Mutating a minibinder against the lipoprotein Blc

The target, outer membrane lipoprotein Blc from Sinimarinibacterium flocculans: MRTLWLCCILLLTACASAPKAPLPAPAQPLDVERFLGRWYIIANIPYIGERGDVGSYVEYHARDDGRIDDLYFFRDGSLHAPLEQMSGVAKIVDTTTNAHWKAQFFWPLWFSFHVLYVDEDYRHTLVGTPDRDLGWIYARTPQLDPATLDALFDRLVAAGYRREQFVMIPQRPAGASAP

The starting binder: SEELKKEYEEFKKLALKVIKLAKENGEYELYDYLDAIADNEDKLQMFFEAAPQNGYEQLKKFFKKIIKKN

Here is the predicted structure of the unmutated complex.
Amino acid sequence: MRTLWLCCILLLTACASAPKAPLPAPAQPLDVERFLGRWYIIANIPYIGERGDVGSYVEYHARDDGRIDDLYFFRDGSLHAPLEQMSGVAKIVDTTTNAHWKAQFFWPLWFSFHVLYVDEDYRHTLVGTPDRDLGWIYARTPQLDPATLDALFDRLVAAGYRREQFVMIPQRPAGASAP
Amino acid sequence: SEELKKEYEEFKKLALKVIKLAKENGEYELYDYLDAIADNEDKLQMFFEAAPQNGYEQLKKFFKKIIKKN
């Protein structure tokens, strides 16, 4: 019976940390091969290094070592600015879900993120962090219809985000693709 | 070498600015990570010397990007 006392004491000390509810995960383990390729960033809560980036997208490519090339493309402040790139490497931390990733763009810093949702056709993805202080809406196309976008935001709100945290990221028109 | 010392001093200057910006902007994971390295000259130098050369160029670009945008 003394073991329950120690559990109660530990719970009280854990409450000082004020943890958030667990992030949602995809209904099925993420199919990594289907997840590869280009994802346009439609909206995000920008990390300090992403502020003011426009026309942004990521590309994921399989590596021979079992990790993933994580290529971030962006334009500095204007869709007319040159396309720039930062190259990193990602690894999947939780192979049960394939939804918890870490990315490194420079040694030795690793950045954790979580895939919260991907639709059945792998055309729309939500990515976030446990504290809900960062988030991304990904799509295979640079524009989304309003109904699809609203549904994705509703999912983020249900996951504990506020819609006003997000900035819409300007994208070049479909068919005007740059390299 | 003189060239390496010059590169380190530039790196240190950029790193300290980014640490301050990270704290001011509530980027506490980045702040905690860099601050643990930067609050000791020996740790900061070890971090600089351990970075691969092409990794250093991308890290410098990242620091400059943060400084420019904030």

The site combines hydrophobic loop residues (target Y47, I48 and F105 to L109), charged ones (R51, D53, D76, D133) and a strand carrying M86 and S87. The binder's fourth helix makes much of the initial contact. All structures and binding effects here are computed, and however plausible, none is measured. Each step mutates the parent, the best binder so far.

1. What does E29F+A50K do to the starting binder? Result: it is predicted to be advantageous and becomes the parent. In helix 2, binder E29 has no lasting contact, whereas F29 lies against target Y47, F111 and L134. Position 50 touches target W107 either way. The added hydrophobic contact may help, but neither mutation is tested alone here.

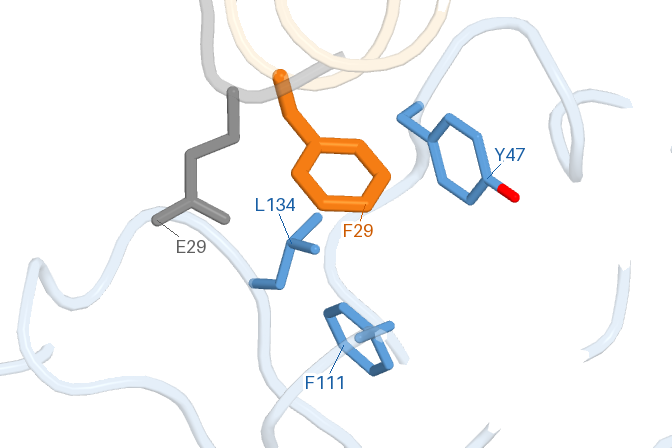
E29F beside target Y47, F111 and L134, with the old side chain gray, the new one orange and target residues blue. Throughout, dashed lines are the polar contacts of just the one model drawn; the text follows the consensus of the predictions, so the two can differ.

2. How does E27R+Q58K fare? Result: the pair is predicted to be damaging. In the parent, loop residue E27 rests on target Y47 and I48, while Q58 in helix 4 hydrogen-bonds to the backbone of target S87 and F105. The variant cannot be placed reliably, so its contacts are unknown.

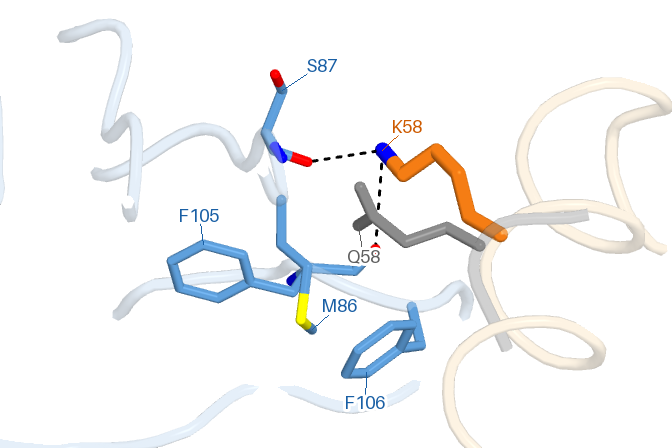
Q58K with target M86, S87, F105 and F106.

3. What about K13E+E27R+Y33F? Result: the prediction is that it is damaging. Binder position 13 stays off the interface. R27 gives up the glutamate's hold on target Y47 and I48 and only grazes D133. In helix 2, F33 keeps target L109 but trades F106 for P108. The weakened loop contact may contribute.

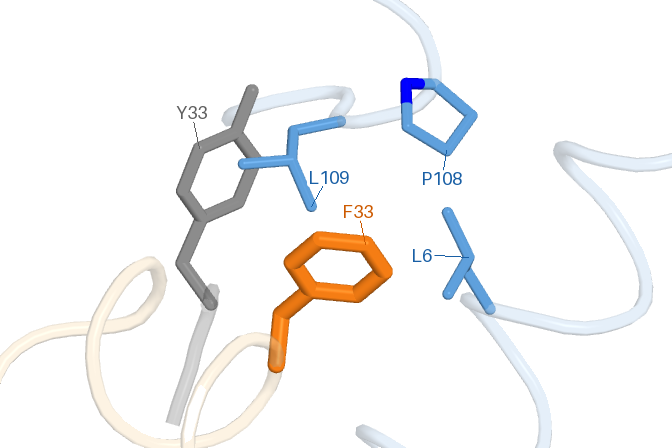
Y33F near target L6, P108 and L109, with the old binder overlaid on the new pose.

4. What follows from F29E+Q58K? Result: a damaging effect is predicted. The mutations replace a ring lying on target Y47, F111 and L134 and an amide bonded to the target backbone. With no trustworthy pose, the blame cannot be divided.

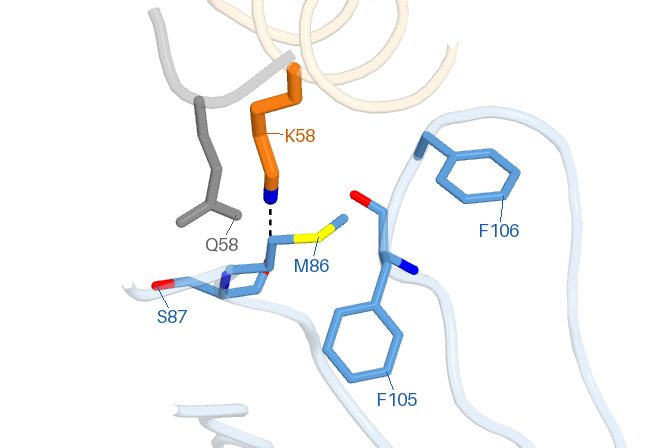
Q58K alongside target M86, S87, F105 and F106.

5. What does E27R do alone? Result: it is predicted to be damaging. Binder E27's packing and its hydrogen bond to the backbone of target I48 give way to a faint touch on D133. The pose shifts, and binder L30 leaves target I48. In this parent, arginine apparently finds too little to replace what it gives up.

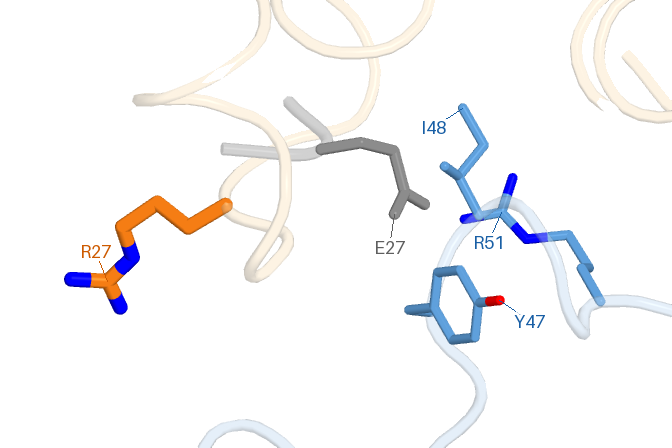
E27R with target Y47, I48 and R51.

6. How does Q58H+F62Y compare? Result: this pair is predicted to be damaging. In helix 4, binder F62 sits against target G49, M86 and F106. A hydroxyl might fit poorly there, and histidine might miss Q58's backbone bonds, but the pose is too uncertain to tell.

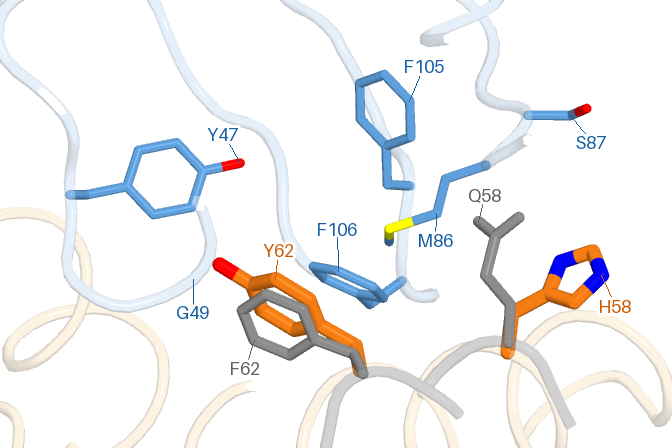
Q58H and F62Y among target Y47, G49, M86, S87, F105 and F106.

7. What happens with Y33F+K69Q? Result: it is predicted to be tolerated, with no clear gain, so the parent stays. Binder F33 again moves from target F106 to P108. Near the end of helix 4, Q69 replaces salt bridges to target D53 and D76 with hydrogen bonds and loses the bond to R51's backbone. A neutral donor seems adequate here.

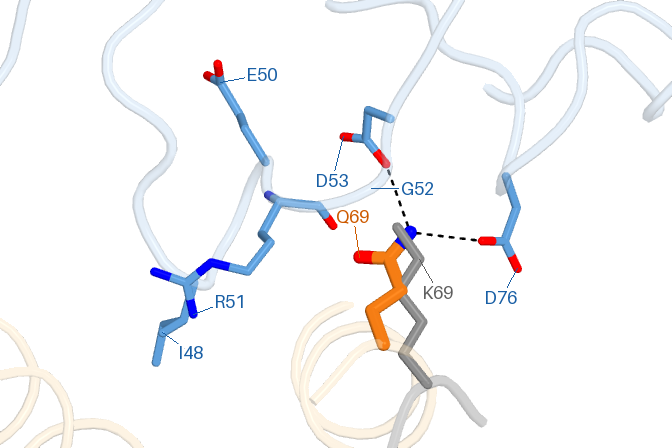
K69Q with target I48, R51, D53 and D76.

8. And K50F+K61Q+N70Y? Result: the set is predicted to be tolerated and is not kept. Binder F50 still touches target W107. Q61 exchanges a bond to the backbone of target Q85 for contact with M86. The terminal Y70, like the asparagine, touches target I48 and bonds to R51. Larger rings largely repeat existing contacts.

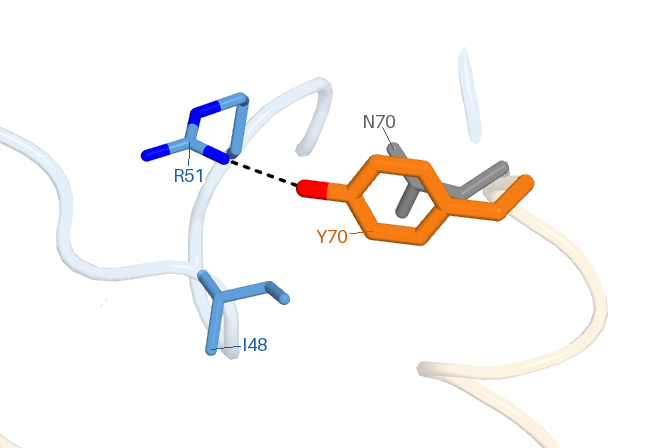
N70Y beside target I48 and R51.

9. What is the effect of E27P+Y33N? Result: the prediction is severely damaging. No dependable pose emerges. Proline may distort the binder loop that meets target Y47 and I48, and asparagine lacks the ring that covers target F106 and L109. Either could be responsible.

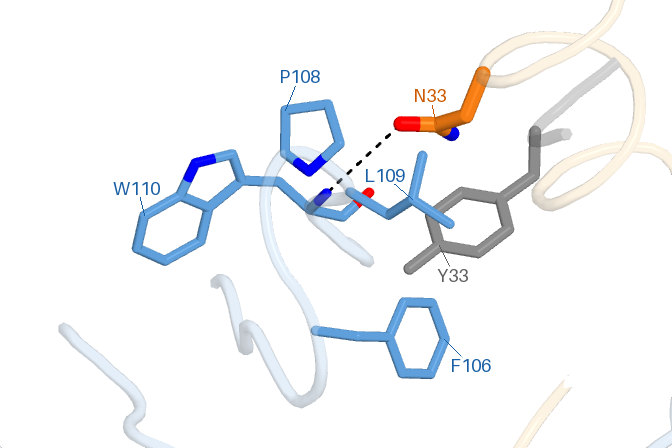
Y33N with target F106, P108, L109 and W110.

10. How does F29M+F62N do? Result: it is predicted to be damaging. Binder M29 leaves target Y47, F111 and L134 and merely brushes S112. N62 still meets target M86 and F106 but loses G49. A small polar amide probably suits that hydrophobic surface poorly, though the two effects are not separated.

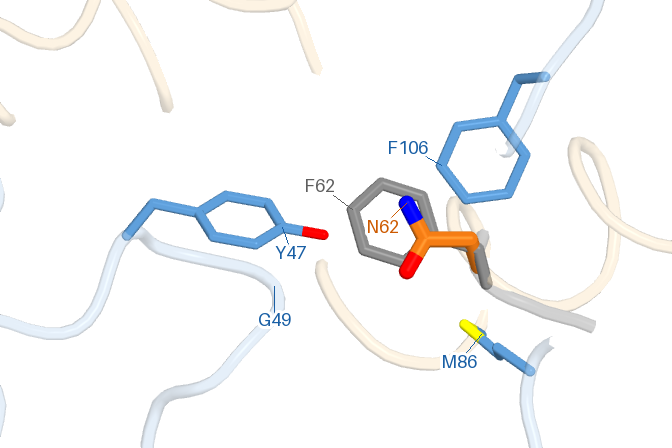
F62N with target Y47, G49, M86 and F106.

11. What comes of E27R+Y33F+P52K? Result: the combination is predicted to be advantageous and is carried forward. Binder R27 has no stable contact, but its neighbor Y28 takes over target Y47 and I48. F33 lies on target P108 and L109, and K52 gives up the proline's contact with target W107. Step 3 shows similar contacts, so they do not explain the gain. Removing a proline from helix 3 may help, but step 3 also differs by K13E.

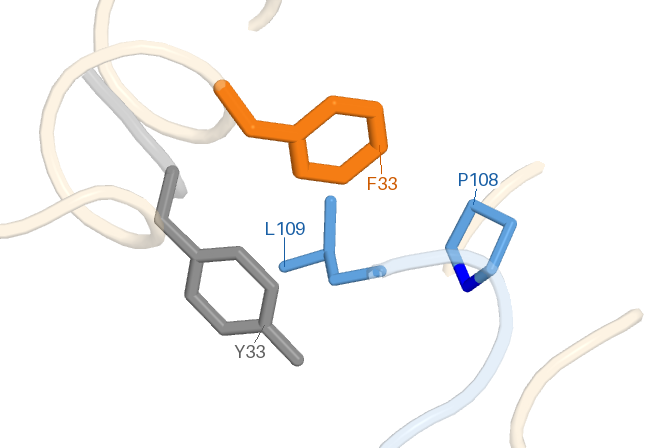
Y33F at target P108 and L109, with the old binder overlaid on the new pose.

12. What does Q58K do by itself? Result: a strongly damaging effect is predicted. Binder K58 keeps the bond to the backbone of target S87 and still touches F106, but loses the F105 bond and the M86 contact. Glutamine can both donate and accept hydrogen bonds while lysine only donates, which may matter in this parent.

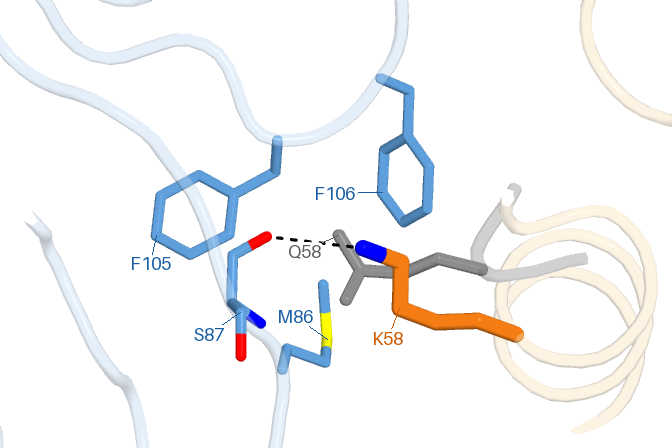
Q58K next to target M86, S87, F105 and F106.

13. How does L59I+K69E fare? Result: it is predicted to be damaging. Binder I59 touches target F106 as leucine does. E69 replaces a salt bridge to target D76 with a negative charge close to both D53 and D76, and the pose shifts. Repulsion is the likely cause, consistent with neutral glutamine being tolerated in step 7.

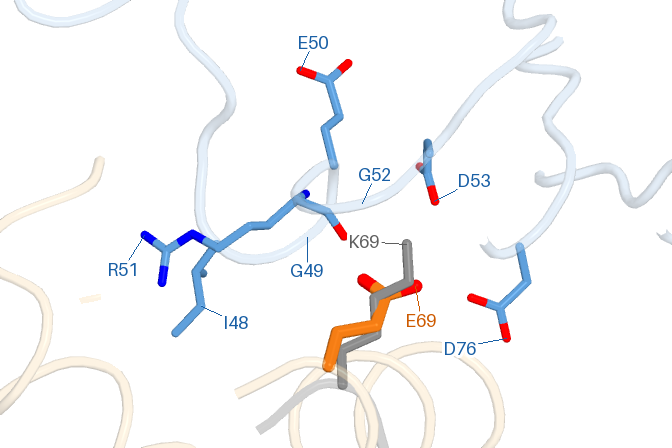
K69E with target R51, D53 and D76.

14. What does F29E do alone? Result: it is predicted to be strongly advantageous, giving a new parent. Binder F29, by now resting on target L109 and F111, becomes a glutamate that only skims target Y47 and L109. Binder R27 displaces Y28 from target Y47 and I48 and forms a salt bridge with D133. Removing the ring may let the arginine settle, an option absent in steps 1 and 4, where position 27 is glutamate.

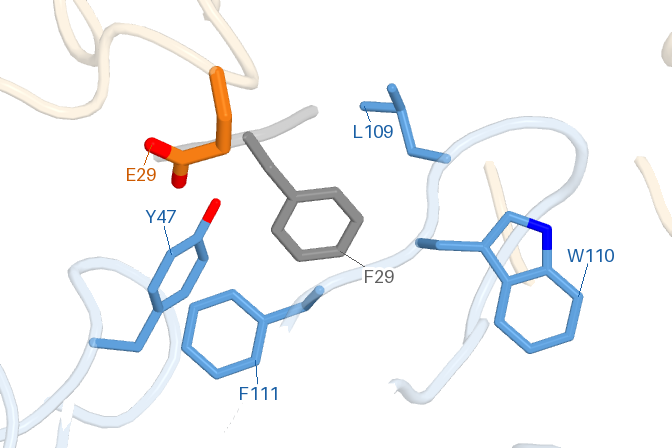
F29E with target Y47, L109, W110 and F111.

15. What about I66P+K68E? Result: the pair is predicted to be severely damaging. In the parent, I66 rests on target I48 and K68 pairs with target D76. The variant's placement is unreliable, but proline could break helix 4 and glutamate could repel the aspartate.

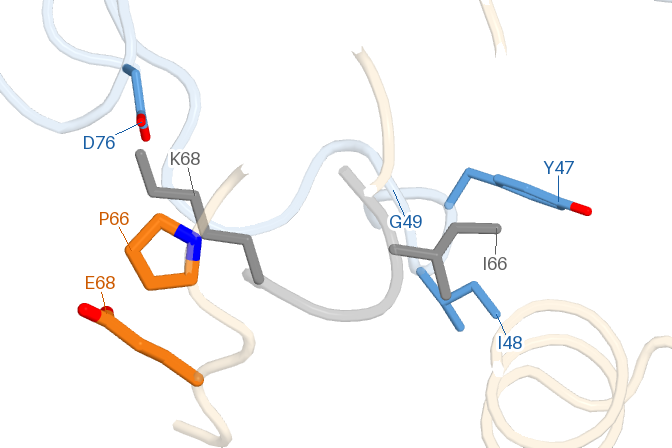
I66P and K68E near target Y47, I48, G49 and D76, with the variant overlaid on the earlier design's pose.

16. What follows from F47Y+Q58K? Result: an advantageous effect is predicted, and both mutations are kept. In helix 3, binder Y47 stays on target W107 and P108 and adds a hydrogen bond to W107's backbone. K58 loses the glutamine's backbone bonds and only grazes the target, while binder L30 gains target L109 and binder F62 gains target F105. Given step 12, the tyrosine is the likelier source of the gain, but the parent has also changed since then.

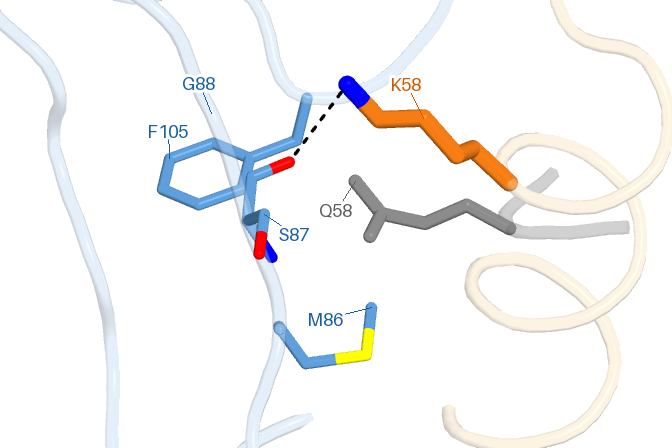
Q58K with target M86, S87, G88 and F105.

17. How does A15V+L59S compare? Result: it is predicted to be tolerated, leaving the parent in place. Binder position 15, in helix 1, stays clear of the target. S59 exchanges leucine's packing on target F106 for glancing contact with F106 and W107, suggesting that this leucine is dispensable here.

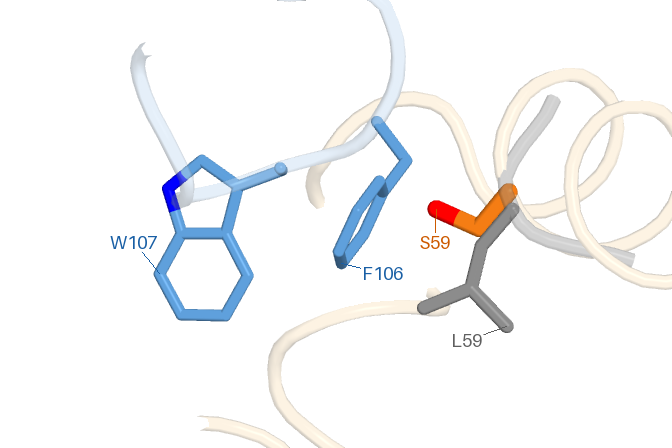
L59S beside target F106 and W107.

The best design comes from step 16 and differs from the start by E27R+Y33F+F47Y+A50K+P52K+Q58K. Its modelled interface is confident, and it is predicted to be strongly advantageous over the starting binder.

Its sequence: SEELKKEYEEFKKLALKVIKLAKENGRYELYDFLDAIADNEDKLQMYFEKAKQNGYEKLKKFFKKIIKKN

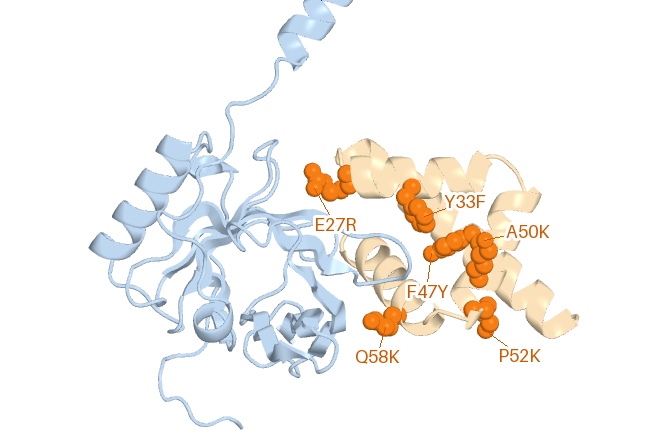
The final complex, with the target pale blue, the binder pale orange and side chains that differ from the start as orange spheres.

What does this target want? The predictions favor hydrophobic cover for target F105 to L109, supplied by binder L30, F33, Y47 and F62, with the tyrosine also bonding to the target backbone. Target I48 takes binder I66, and target R51 takes hydrogen bonds from binder N25 and N70. Facing target D53 and D76, the predictions favor lysines at binder 65, 68 and 69, although a neutral donor is tolerated at 69.

Other preferences depend on context. Binder R27 bridges to target D133 and covers target Y47 and I48 when paired with E29, so these positions are best chosen together. Lysine at binder 58 is predicted to be damaging alone and appears in a gain only alongside F47Y. Though tested only in pairs, the changes to avoid are acids at binder 68 or 69, proline at 27 or 66, and small polar side chains in place of the rings at 33 and 62.